# Shaping a minibinder for a tautomerase-like protein

A phenylalanine supplies the lone aromatic side chain at this site on a bacterial 4-oxalocrotonate tautomerase-like domain-containing protein, among hydrophobic, polar and charged neighbours.

Target sequence: MPMIDVYATAGTFTDPHGLARSLADAVMAVEQVPDIAMFRKNTAAFVHELPSGAISNVDGDRDYVRVQVLTNAGALDRGKQIEVVRQLTDLIAEAGVPAERVWVLLTEAPEGGWGLEGHAHTNAELVAAARAELSAHRADAGR

Starting minibinder, 64 residues long: GILDQIRRRLPPDLAKAAEALYRKEGDEAAAKAFDVLVNSPPGSIAFMVAESKSREALEEAERQ

Modelled complex:
Amino acid sequence: MPMIDVYATAGTFTDPHGLARSLADAVMAVEQVPDIAMFRKNTAAFVHELPSGAISNVDGDRDYVRVQVLTNAGALDRGKQIEVVRQLTDLIAEAGVPAERVWVLLTEAPEGGWGLEGHAHTNAELVAAARAELSAHRADAGR
Amino acid sequence: GILDQIRRRLPPDLAKAAEALYRKEGDEAAAKAFDVLVNSPPGSIAFMVAESKSREALEEAERQ
């Protein structure tokens, strides 16, 4: 269910919405949650277009792009962290930003700190909801 | 095969559940669950969903 934030100077990307979808798709695929509405609806990316000159590193470079990935607590082991960083860097590079100008940083919400529809969810509560949705799909298919 | 990988790489209790999933839903379902279980942290949503599905299959098998 990760939330992804991209920070770039306005005009960096010709198709910000298509990029946002691609990033959300990639992170959901690496996480390996089931392909059900609950996870599809609640895995999202946001492209934040900043005014020219609003970005700087210590050296004054203006052309970096930062991608921040917020996951549920404990979502990614070391191997999945490596894969998210690699895939998201590649997607930003395909969109026209050299990989050496891309930061991909991973963060986690605390357990129980996942607010959907005004309710703070634990991982166990989200799993129970996911299992209920999967069971409803099987019941509709005659199982 | 997938049963050999399950027995070799999963803890015995979880391996028993994943084997029950294999018997209930077949090779593809068991391979997908195995891939999730070996590549996801135990407290993650992905792991816990795959674990719950596998344990449900075991509980069904033990009732019969």

All structures and binding changes here are computed from modelled interfaces, not measured. Each variant is made from, and compared with, the best design so far. Changed residues always belong to the binder, and their contact partners to the target.

## 1. D35L, G43L, K53T

Q: Binder D35 hydrogen-bonds to target Q32, the backbone of loop residue G43 bonds to N123, and K53 rests against R131 near R138. What do D35L, G43L and K53T do?

A: Predicted affinity is far lower, with no reliable placement of the binder. Losing a polar contact or crowding the glycine's loop may be responsible.

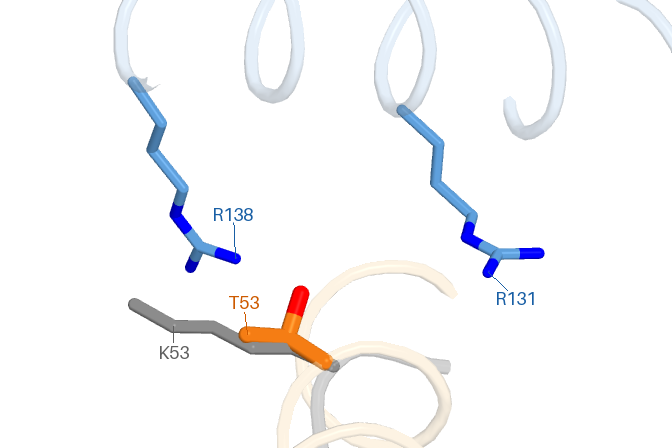
K53T is shown with the old side chain gray, the new one orange, and target R131 and R138 blue. Here and below, any dashes link polar atoms that lie close in one sampled model; the description keeps to bonds found in a majority of the models.

## 2. E25A, D35E, A46V

Q: Binder E25 forms a salt bridge with target R138, D35 bonds to Q32, and A46 touches V33. How do E25A, D35E and A46V fare?

A: The variant is a much poorer predicted binder, and its position is uncertain. Alanine cannot keep the salt bridge, and branched valine may fit badly.

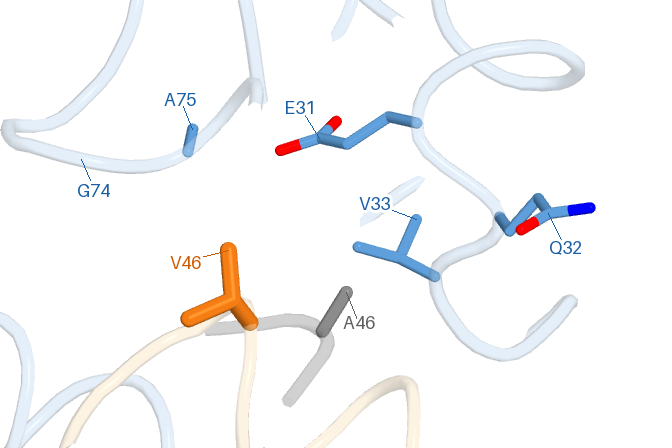
A46V appears beside target Q32, V33 and A75.

## 3. E25A, I45N, E56Q

Q: Binder I45, in helix 4, nestles among target F39, N72, N123, L126 and V127, while E25 and E56 pair with R138 and R131. What follows from E25A, I45N and E56Q?

A: The variant comes out far behind in the prediction, without a dependable binding mode. It plausibly suffers from putting an amide in a largely hydrophobic pocket while removing the charge pairs.

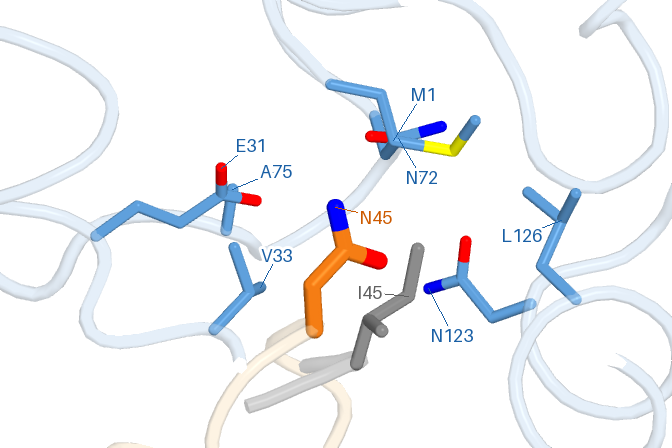
I45N is overlaid on the earlier pose, near target N72, N123 and L126.

## 4. A46M, V49T

Q: In helix 4, A46 touches target V33, and V49 meets P34 and V127. What about A46M with V49T?

A: The pair is predicted to be strongly deleterious, and no trustworthy complex emerges. Methionine may be too long, or threonine too polar, for these hydrophobic partners.

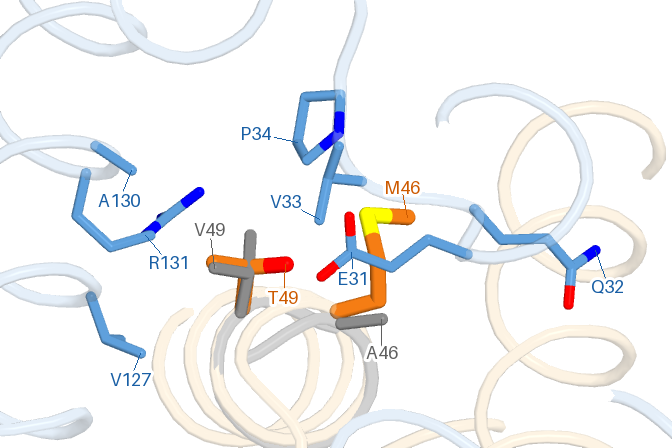
V49T and A46M are overlaid on the earlier pose, near target V33, P34 and V127.

## 5. S40Y, M48K, V49L

Q: Binder S40 hydrogen-bonds to target K80, M48 covers A124 and V127, and V49 meets P34 and V127. How do S40Y, M48K and V49L compare?

A: This variant is predicted to bind far more weakly. Its contacts are unresolved, but charge on a hydrophobic patch and a bulky ring in the loop are plausible liabilities.

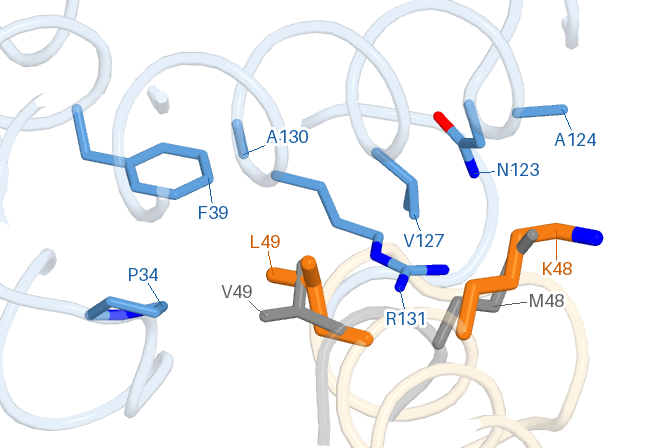
V49L and M48K are drawn with target P34, A124 and V127.

## 6. D35H, N39S, P41V

Q: In helix 3, D35 bonds to target Q32 and N39 makes a backbone hydrogen bond with K80, while loop residue P41 lies against A75, L76 and D77. What do D35H, N39S and P41V bring?

A: Predicted affinity is much lower, with no convincing arrangement. Together, the changes may distort the passage from helix to loop.

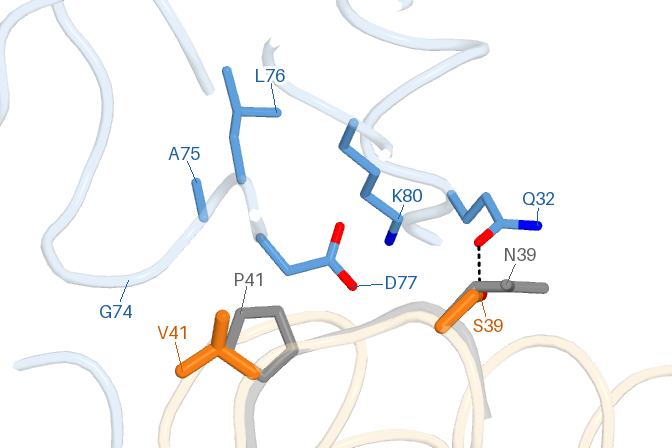
P41V and N39S appear with target Q32, D77 and K80.

## 7. S44K, S52A

Q: Loop residue S44 touches target A75, and S52 in helix 4 touches R131. What happens with S44K and S52A?

A: The variant falls far behind in the prediction and cannot be placed reliably. Lysine may be too large here, or repelled by target K80.

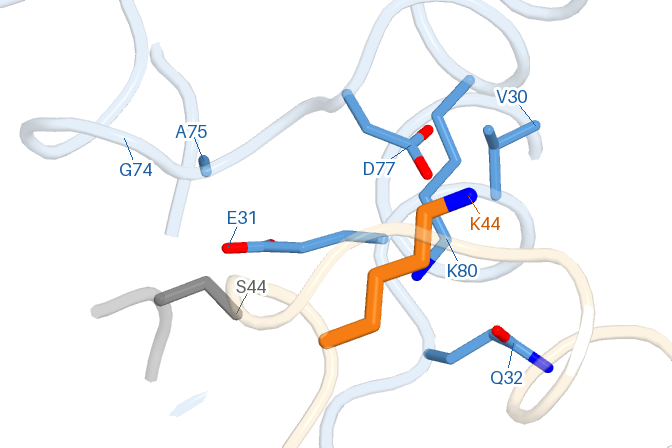
S44K is overlaid on the earlier pose, near target A75, D77 and K80.

## 8. K24R, I45N, M48F

Q: Binder K24 sits near the like-charged target R138, I45 occupies the F39 pocket, and M48 covers A124 and V127. How do K24R, I45N and M48F fare?

A: They make a far poorer predicted binder of uncertain orientation. I45N recurs from variant 3, which makes it a suspect, though neither variant isolates it.

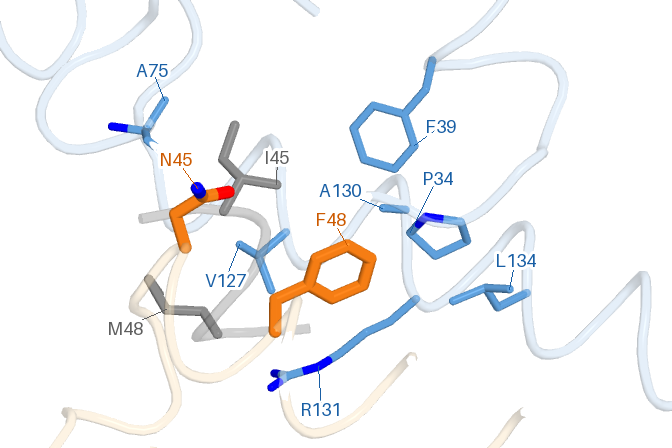
I45N and M48F are drawn with target F39, A75 and V127.

## 9. K24E, P41A

Q: K24, in helix 2, lies near target R138, and P41 rests on A75, L76 and D77. What is the effect of K24E and P41A?

A: The pair is predicted to be roughly neutral and is not kept. Binder E24 finds no lasting partner, and A41 only grazes target G74 and D77. Reduced repulsion may offset lost packing, or both effects may be small.

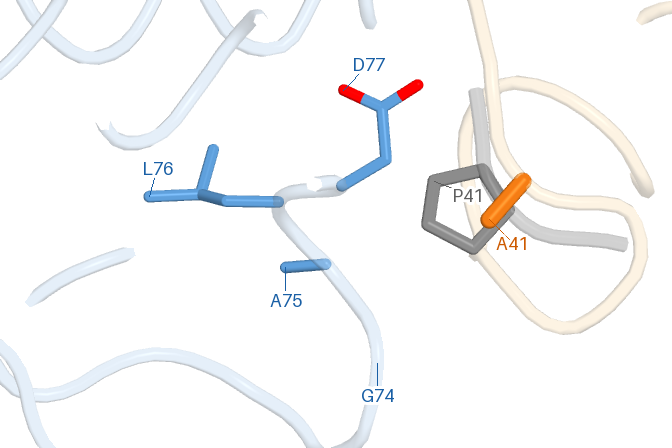
P41A appears beside target G74, A75, L76 and D77.

## 10. D35S, K53L

Q: Binder D35 bonds to target Q32, and K53 leans on R131 close to R138. What do D35S and K53L do?

A: Predicted affinity is higher, and this becomes the best design so far. Binder S35 keeps the Q32 bond, L53 still meets R131, and binder S52 gains a hydrogen bond to R131. Leucine probably suits the arginine's hydrocarbon stem without repelling its charge, although D35S may contribute.

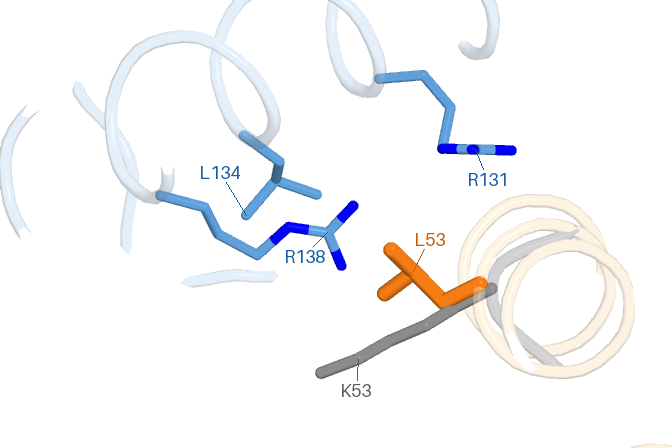
K53L is drawn with target R131, L134 and R138.

## 11. M48V, E56V

Q: Binder M48 covers target A124 and V127, and E56 forms a salt bridge with R131. What about M48V with E56V?

A: The variant is predicted to bind much more weakly, with no dependable geometry. Valine lacks methionine's reach and glutamate's charge, and either loss could matter.

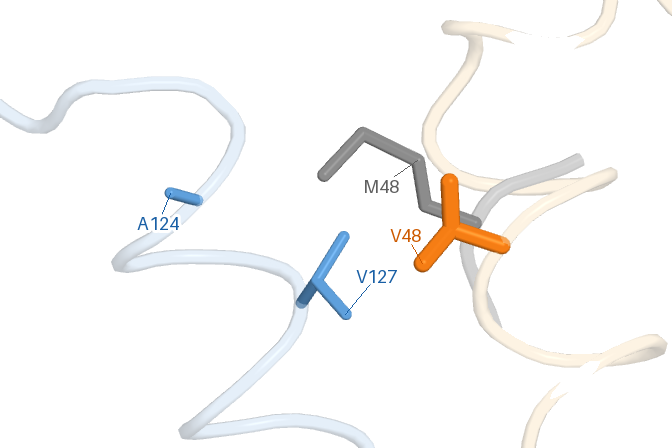
M48V appears beside target A124 and V127.

## 12. S35E, M48F, V49K

Q: Binder S35 bonds to target Q32, while M48 and V49 flank V127. What follows from S35E, M48F and V49K?

A: The set is predicted to be highly deleterious, leaving the interface undefined. A lysine facing hydrophobic target P34 and V127 is one likely cost.

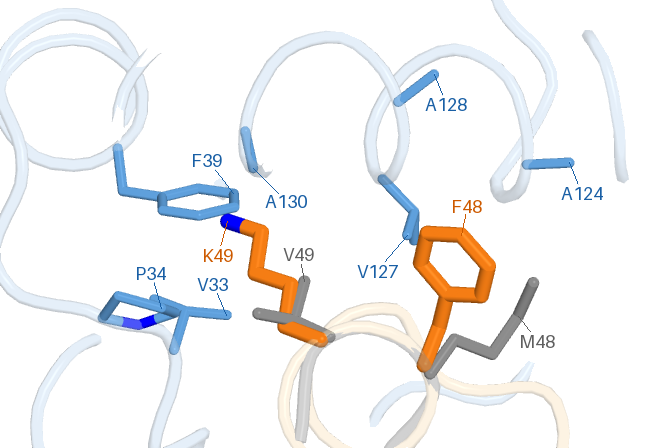
V49K and M48F are overlaid on the earlier pose, near target P34, F39 and V127.

## 13. N39P, L53K, E56L

Q: Binder N39 now only brushes target Q32, D77 and K80, while L53 touches R131 and E56 pairs with its charge. How do N39P, L53K and E56L compare?

A: They come out far behind in the prediction, with no credible placement. Proline may disrupt helix 3, while the other changes make the surface facing R131 more positive.

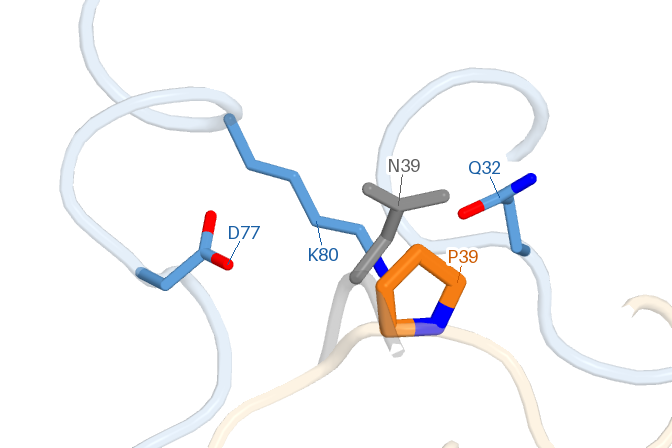
N39P is drawn with target Q32, D77 and K80.

## 14. A46E, M48F

Q: Binder A46 touches target V33, and M48 covers A124 and V127. What happens with A46E and M48F?

A: Predicted affinity is far lower, and the binder sits differently. Its F48 contacts target P34, F39, V127, A130, R131 and L134, while E46 merely skims G74. The ring's broad contact apparently cannot compensate for losing the earlier arrangement.

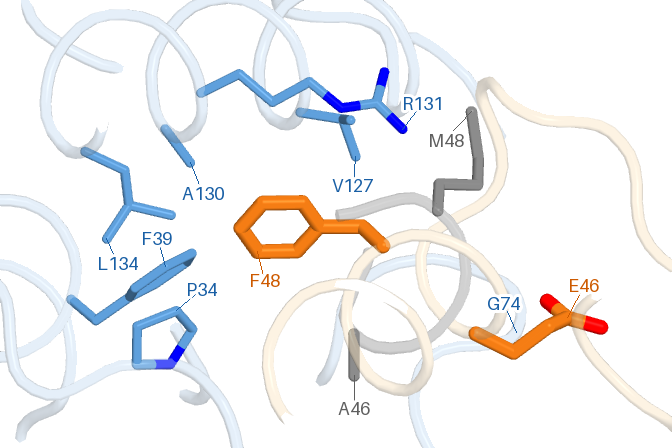
M48F and A46E appear with target F39, G74 and V127.

## 15. P41A, A46G

Q: Binder P41 lies against target A75, L76 and D77, and A46 against V33. What do P41A and A46G bring?

A: The result is a poorer predicted binder. Only faint contacts remain, from A41 to target G74 and D77 and from G46 to Q32 and V33. Since variant 9 tolerates P41A in another setting, glycine loosening helix 4 seems the likelier cause.

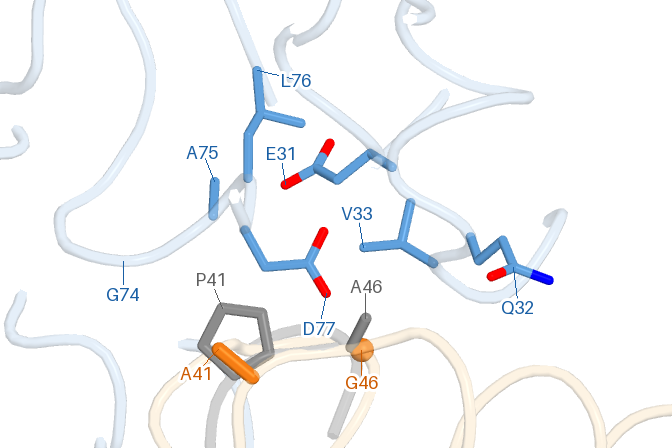
P41A and A46G are drawn with target V33, G74 and D77.

## 16. K24Q, V49I, L53I

Q: Binder K24 is near target R138, V49 meets P34 and V127, and L53 touches R131. How do K24Q, V49I and L53I fare?

A: The variant is predicted to bind more tightly and becomes the best design so far. Binder I49 keeps valine's partners and adds target F39 and A130, I53 stays on R131, and Q24 has no stable partner. Binder A46 loses its V33 contact. Fuller hydrophobic packing and less repulsion may share the credit.

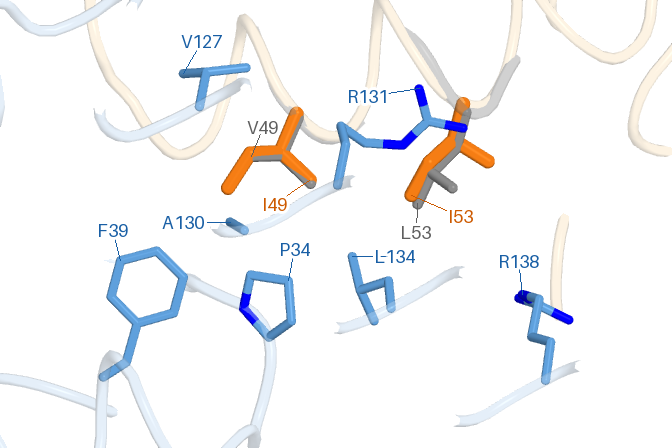
V49I and L53I appear with target P34, F39, A130 and R131.

## 17. E25L, P41Y, M48Q

Q: Binder E25 pairs with target R138, P41 rests on A75, L76 and D77, and M48 covers A124 and V127. What about E25L, P41Y and M48Q?

A: Predicted affinity is lower. Binder L25 hardly reaches R138, Y41 trades A75 for G74, and Q48 retains only V127. The lost salt bridge and thinner hydrophobic cover are plausible causes.

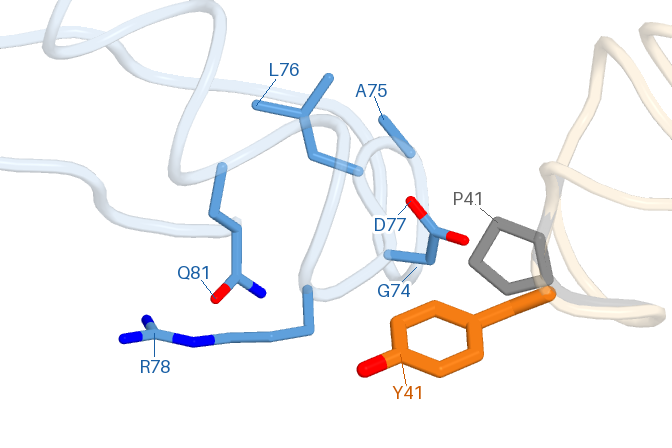
P41Y is drawn with target G74, L76 and D77.

## 18. N39R, I53M

Q: Binder N39 makes a backbone hydrogen bond with target K80, and I53 touches R131. What do N39R and I53M do?

A: The variant comes out behind in the prediction. Binder R39 loses the bond and only brushes Q32, D77 and K80, while M53 still meets R131. Arginine's positive charge may sit poorly beside target K80.

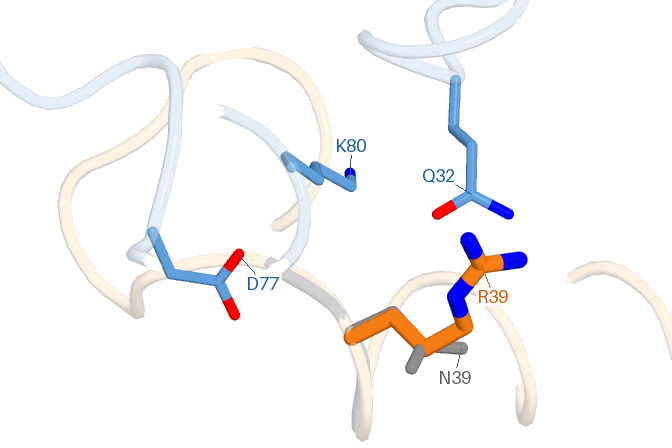
N39R appears beside target Q32, D77 and K80.

## The resulting design

The overall best is variant 16, a far better predicted binder than the start, with a confidently modelled interface. It carries K24Q, D35S, V49I and K53I.

Final sequence: GILDQIRRRLPPDLAKAAEALYRQEGDEAAAKAFSVLVNSPPGSIAFMIAESISREALEEAERQ

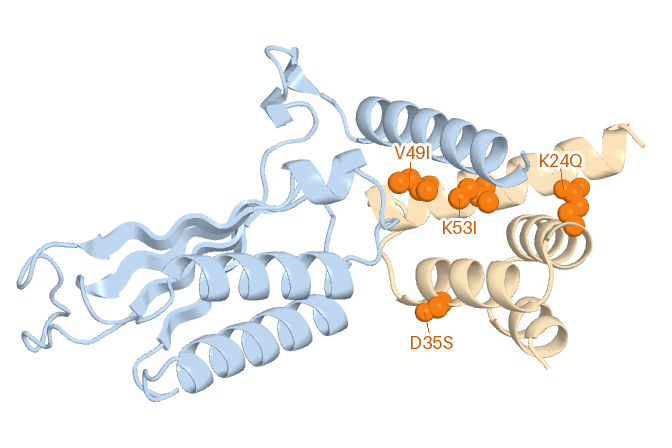
The final complex shows the target in pale blue and the binder in pale orange, with side chains that differ from the start as orange spheres.

## What this target wants

The predictions favor a hydrophobic face on binder helix 4: I45 and I49 against target F39 and V127, M48 over A124 and V127, and a small alanine at 46. Around target R131 and R138, they favor leucine or isoleucine at binder position 53, a hydrogen-bonding serine at 52, and glutamates at 25 and 56.

Elsewhere, the favored design holds target Q32 with S35 and V36, and target K80 with N39 and S40. Its compact loop sets P41 and S44 against target A75 and bonds the G43 backbone to N123.

The predictions disfavor variants that put polar or charged groups on the hydrophobic face, add bulk at 46 or in the loop, place phenylalanine at 48, or remove the salt bridges. Because every variant combines changes, each single-position preference remains an inference.